The target is a MoaD/ThiS family protein from Caldilineaceae: MQIPVRLSAALAQISGTPRLQVTVSDGATVADVIEALTALHPDLASRLQRAVPMVAGRHAAPGDRVNDGEEVAFLLPVAGGAR

The starting design is a 94-residue minibinder: DNFNISKNMSLNEAAKKFIKDIKEYIKDDEELKEKAEDFLDFLEYLAEYNIKREELIKEFKKALNKFKELVRKEGLDPKIIEFLEKKFKEYFGQ

The site is a patch of target sheet carrying M54, A73 and L75, bordered by the charged R6 and E71, the start of a helix at A9, and loops around G57 and V78. The binder lays its second helix across it, with F42 and Y45 over the nonpolar middle and D41 and E48 toward the edge. All structures and binding effects described here are computed, not measured. Each trial modifies the best design so far, which I call the baseline.

For the Y45R variant, the predicted strength of binding shrinks sharply. The binder's Y45 lies against target R6, M54, G57, A73 and L75 and hydrogen bonds to the G57 backbone. With arginine, the binder cannot be placed reliably. Presumably a flexible cation is a poor substitute for a ring on this largely nonpolar surface, especially beside R6.

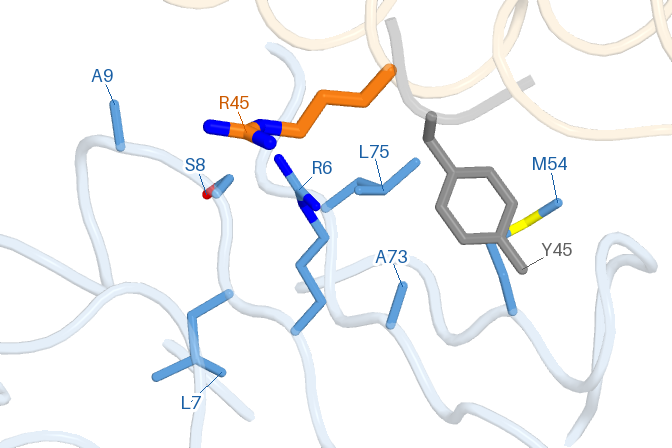
Y45R near target R6, M54, A73 and L75, with the old side chain in gray, the new one in orange and target residues in blue. Dashes in these pictures mark polar contacts in a single prediction; a bond that most other predictions lack is treated as absent in the text.

What is modeled next is D41A, and it appears to impair binding severely. The binder's D41 rests on target S8 and accepts a hydrogen bond from the backbone of A9, a natural job for a carboxylate at the start of a helix. Alanine cannot make that bond, which may be why no convincing complex emerges.

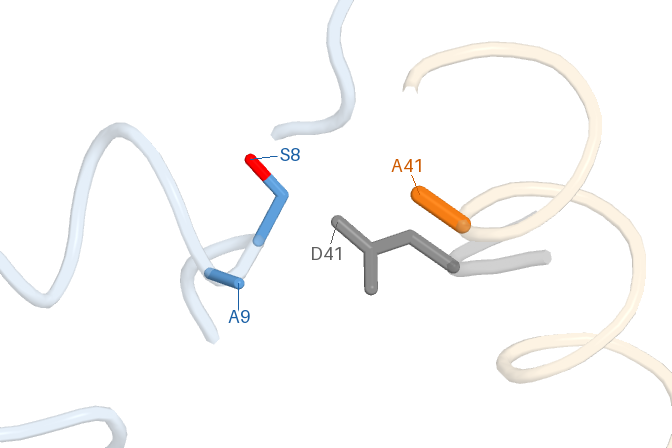
D41A beside target S8 and A9.

With F42V under evaluation, the design is predicted to bind about as tightly as the baseline. The phenylalanine touches target M54 and L75, whereas valine reaches only L75. A smaller hydrophobic group seems adequate here, but it brings no advantage, and F42 stays.

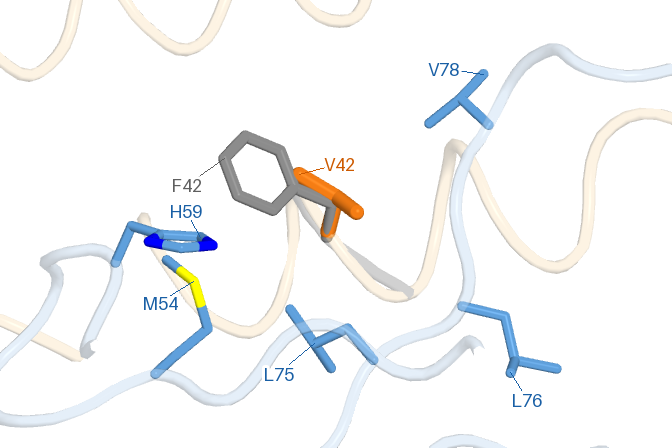
F42V with target M54, L75, L76 and V78.

For the L46F variant, the computed strength of binding grows. Leucine meets only target G57, while phenylalanine covers both G57 and M54, and the binder's F42 picks up target V52 and V78. Glycine leaves its backbone open to a flat ring, and methionine pairs well with aromatics, so fuller nonpolar packing is the likely explanation. L46F enters the baseline.

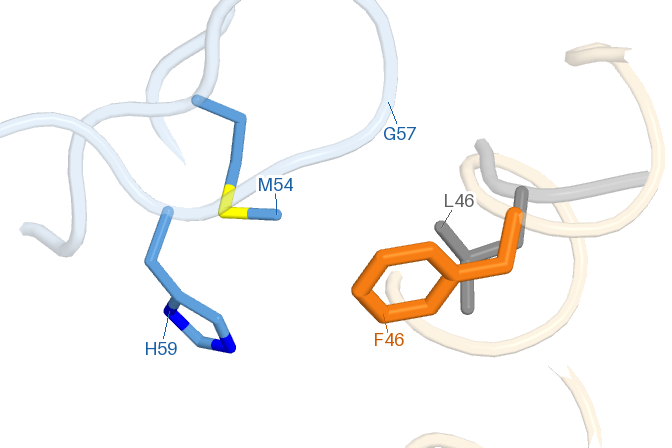
L46F with target M54, G57 and H59.

Y45R is now modeled on this new baseline, and it again appears to impair binding severely. The tyrosine's packing and its hydrogen bond to target G57 give way to a complex too uncertain to interpret. The neighboring ring at binder position 46 evidently cannot compensate.

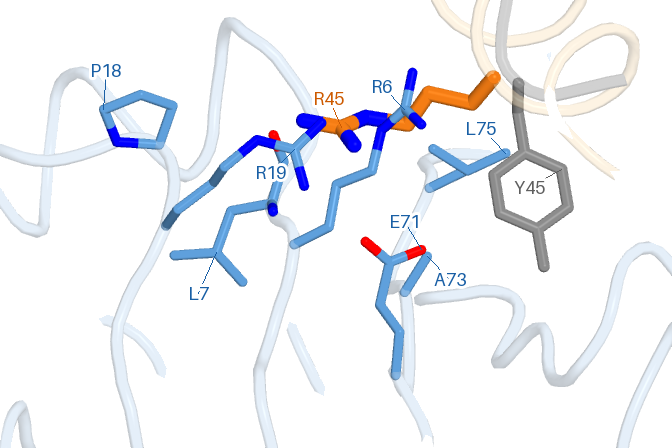
Y45R laid onto the earlier design's pose, near target R6, E71, A73 and L75.

The next trial evaluates D41M+Y45W, and the result is expected to be a far looser binder than the baseline. There is no dependable bound arrangement to inspect. Methionine lacks the carboxylate that meets target A9, and the bulkier tryptophan lacks the hydroxyl that meets G57, so either replacement, or both, could be responsible.

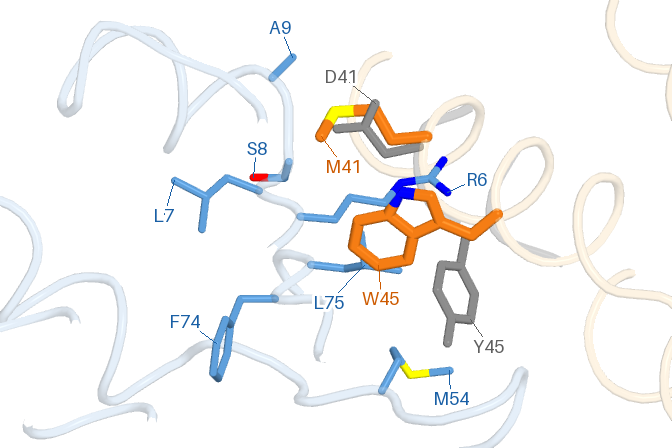
D41M+Y45W laid onto the earlier design's pose, near target R6, S8, A9, M54 and L75.

For F42E, predicted binding weakens. In the baseline, F42 spans target V52, L75 and V78, and glutamate retains only L75. Valine was tolerated with that same lone partner, albeit before L46F, so I suspect that placing a charge among nonpolar side chains matters beyond the lost packing.

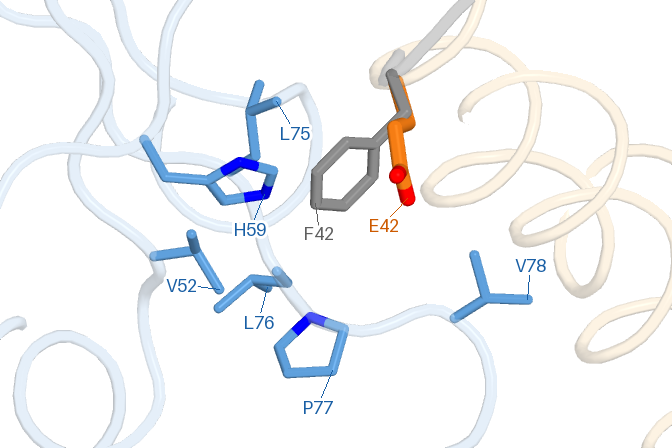
F42E among target V52, L75 and V78.

Modeling E48Q suggests that it impairs binding. The baseline's E48 forms salt bridges with target R6 and R19, while glutamine offers just a hydrogen bond to R6. The two side chains are nearly the same size, which points to the negative charge as the useful feature.

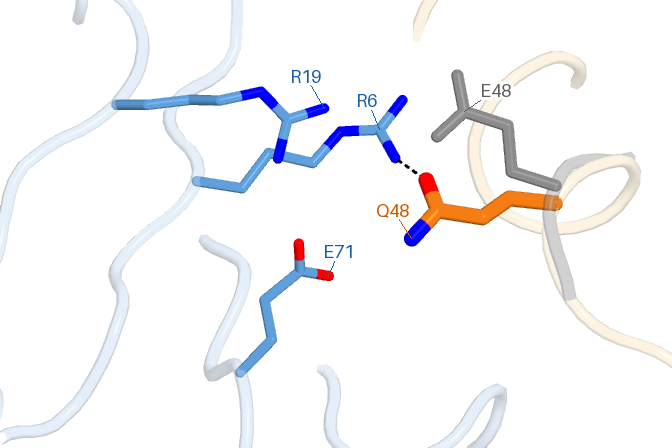
E48Q with target R6, R19 and E71.

When D38E is evaluated, the computed affinity is about that of the baseline. Aspartate sits against target L76, and the longer glutamate extends to V78 as well. Brushing another nonpolar residue with an acidic side chain apparently buys little, and the replacement is not kept.

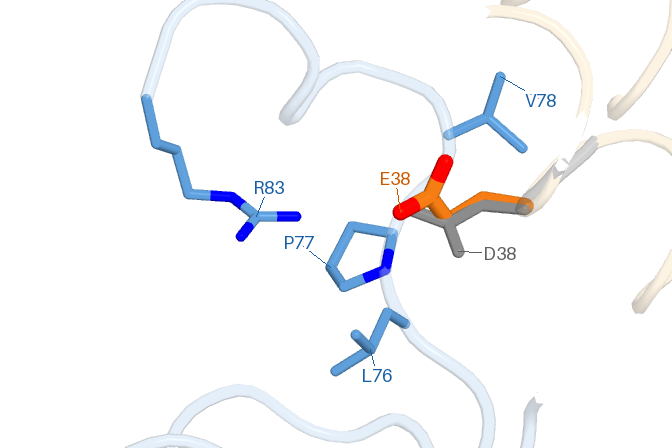
D38E alongside target L76, P77 and V78.

For the E74Y variant, the predicted strength of binding persists. E74, on the binder's third helix, only grazes target G81, and tyrosine finds no lasting partner. The position is probably too peripheral for a ring to be useful, and the baseline stands.

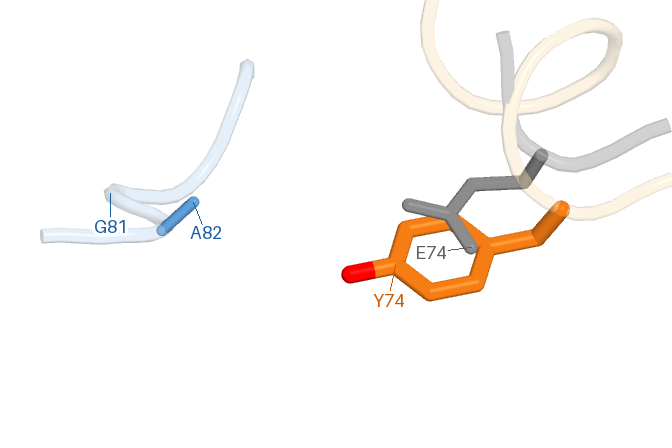
E74Y near target G81 and A82.

What is modeled in this case is D41S+I51V, and it appears to impair binding greatly. Serine loses the backbone hydrogen bond to target A9 and merely skims R6, S8 and A9. In the binder's loop, I51 rests on target G57, which valine hardly reaches, and the binder's F42 also loses target V52. The earlier D41A result makes position 41 a suspect, but the two replacements are not separated here.

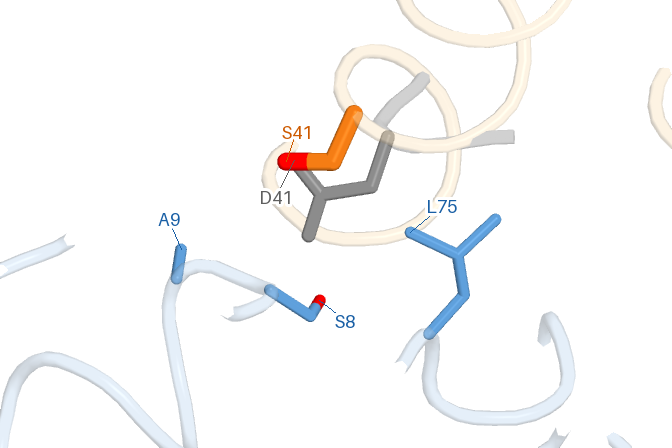
D41S with target S8, A9 and L75.

It is E48D that is evaluated next, and the result is predicted to be a tighter binder than the baseline. Aspartate keeps the salt bridge to target R6 but gives up the one to R19, so the contacts alone do not explain the gain. Perhaps the shorter acid has less flexibility to lose on pairing with R6. E48D joins L46F in the baseline.

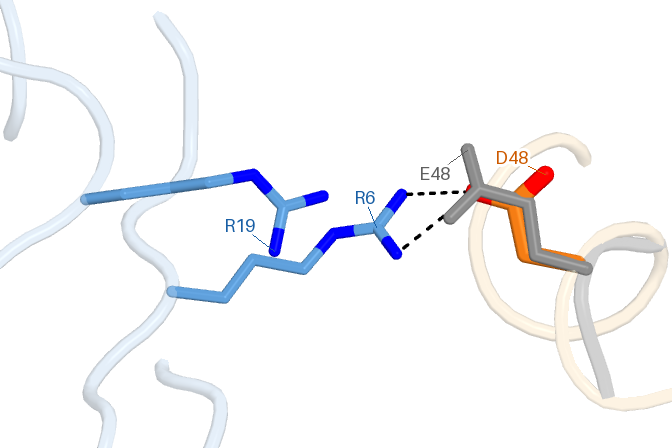
E48D with target R6 and R19.

For D38N+Y49K, computed binding strength stays about level. Asparagine keeps the contact with target L76 and adds a hydrogen bond to the P77 backbone. The binder's Y49 lies on target A56 and G57 and hydrogen bonds to E71. Lysine keeps G57 and forms a salt bridge with E71, but leaves A56 and brings its positive charge close to R6, while the binder's I51 loses G57. Gains and losses may cancel, and the pair is not adopted.

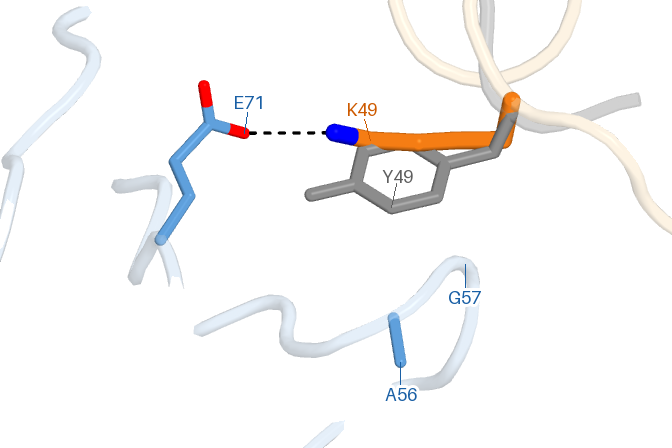
Y49K with target A56, G57 and E71.

In the model of D41E, binding appears to be impaired. Glutamate preserves both the contact with target S8 and the hydrogen bond to A9, but the binder's E37 no longer rests against A9. My inference is that accommodating the longer side chain disturbs the fit of the adjacent helical turn. D41 stays.

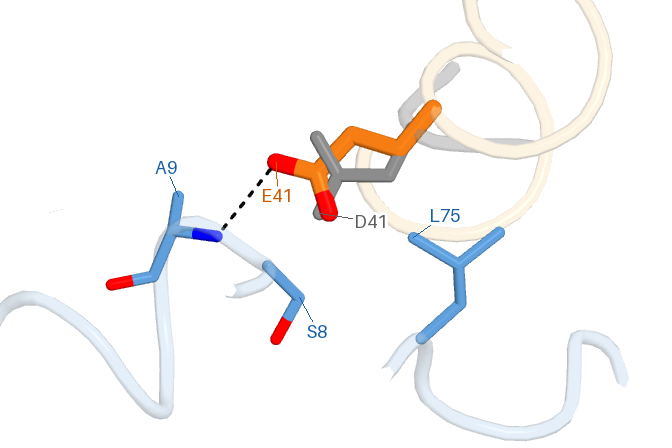
D41E with target S8, A9 and L75.

Evaluating D38N+K66S gives a design expected to bind more tightly than the baseline. N38 again touches target L76 and hydrogen bonds to the P77 backbone, its amide supplying a donor that aspartate lacks. On the binder's third helix, serine contacts target V78 just as lysine did. The new hydrogen bond is an attractive explanation, but it was also present in the neutral D38N+Y49K trial, and neither replacement has been tested alone. The credit belongs to the pair, and both are carried forward.

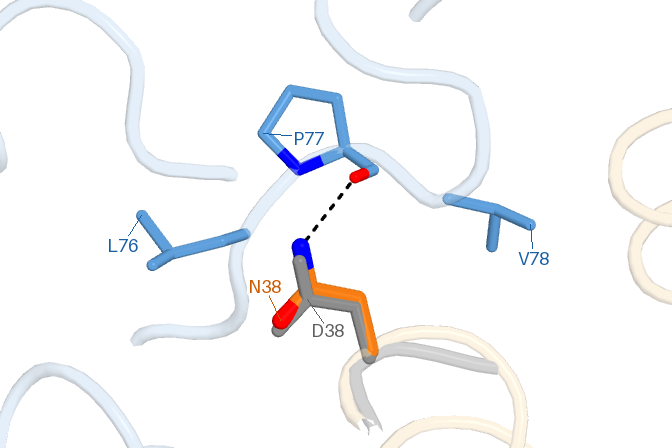
D38N alongside target L76, P77 and V78.

For Y45F+F46W, the predicted strength of binding falls steeply. F45 keeps the tyrosine's packing partners but cannot hydrogen bond to target G57. W46 retains target M54 and G57 and extends to R58 and H59. Elsewhere, the binder's F42 gains target M54 and P77, and its F67 gains V78. Broader contact therefore need not mean better predicted binding. The missing hydroxyl, the bulk of tryptophan, or both may be at fault, and the pair is dropped.

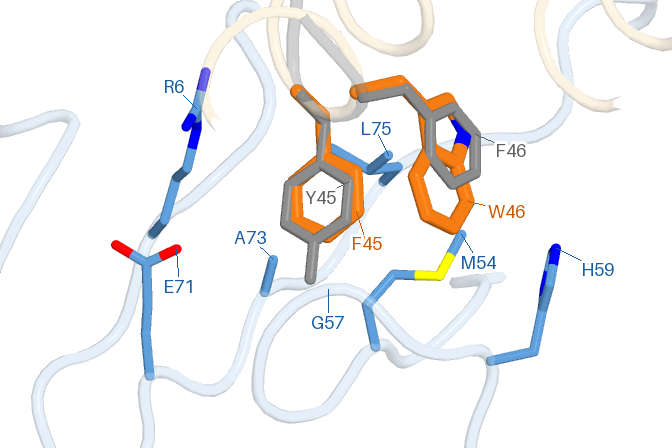
Y45F+F46W with target R6, M54, G57, H59, A73 and L75.

The best design overall carries D38N+L46F+E48D+K66S. Its interface is modeled with confidence, and it is predicted to bind far better than the starting design.

Its sequence is: DNFNISKNMSLNEAAKKFIKDIKEYIKDDEELKEKAENFLDFLEYFADYNIKREELIKEFKKALNSFKELVRKEGLDPKIIEFLEKKFKEYFGQ

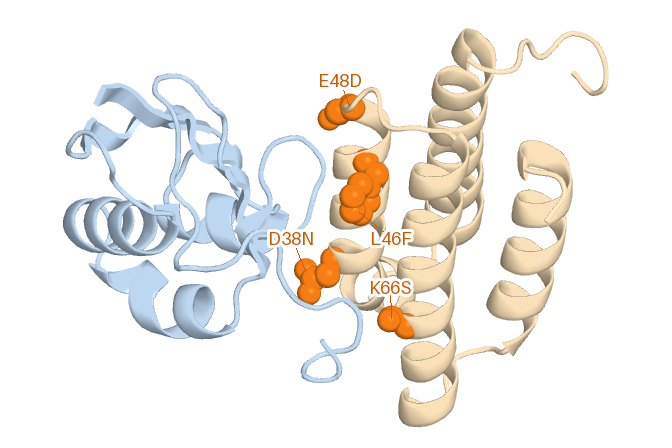
The whole final complex, with the target in pale blue, the binder in pale orange and the side chains that differ from the start as orange spheres.

Against this target, the predictions favor a helix that covers the nonpolar sheet and hydrogen bonds to the exposed backbone around it. The binder positions least tolerant of change are 41, where a short aspartate meets the backbone of target A9, and 45, where tyrosine covers M54, A73 and L75 and bonds to G57. Binder position 46 does better with phenylalanine than leucine over target M54 and G57. Position 42 suits a hydrophobic side chain facing L75, and position 48 an acid facing R6, preferably aspartate. Asparagine at 38 and serine at 66 are favored together along the target loop from L76 to V78.

The predictions argue against arginine at binder position 45, glutamate at 42, neutralizing 48, and either trimming or lengthening D41. They also disfavor removing the Y45 hydroxyl while enlarging 46 to tryptophan, and they show no reward for a longer acid at 38 or a peripheral aromatic at 74.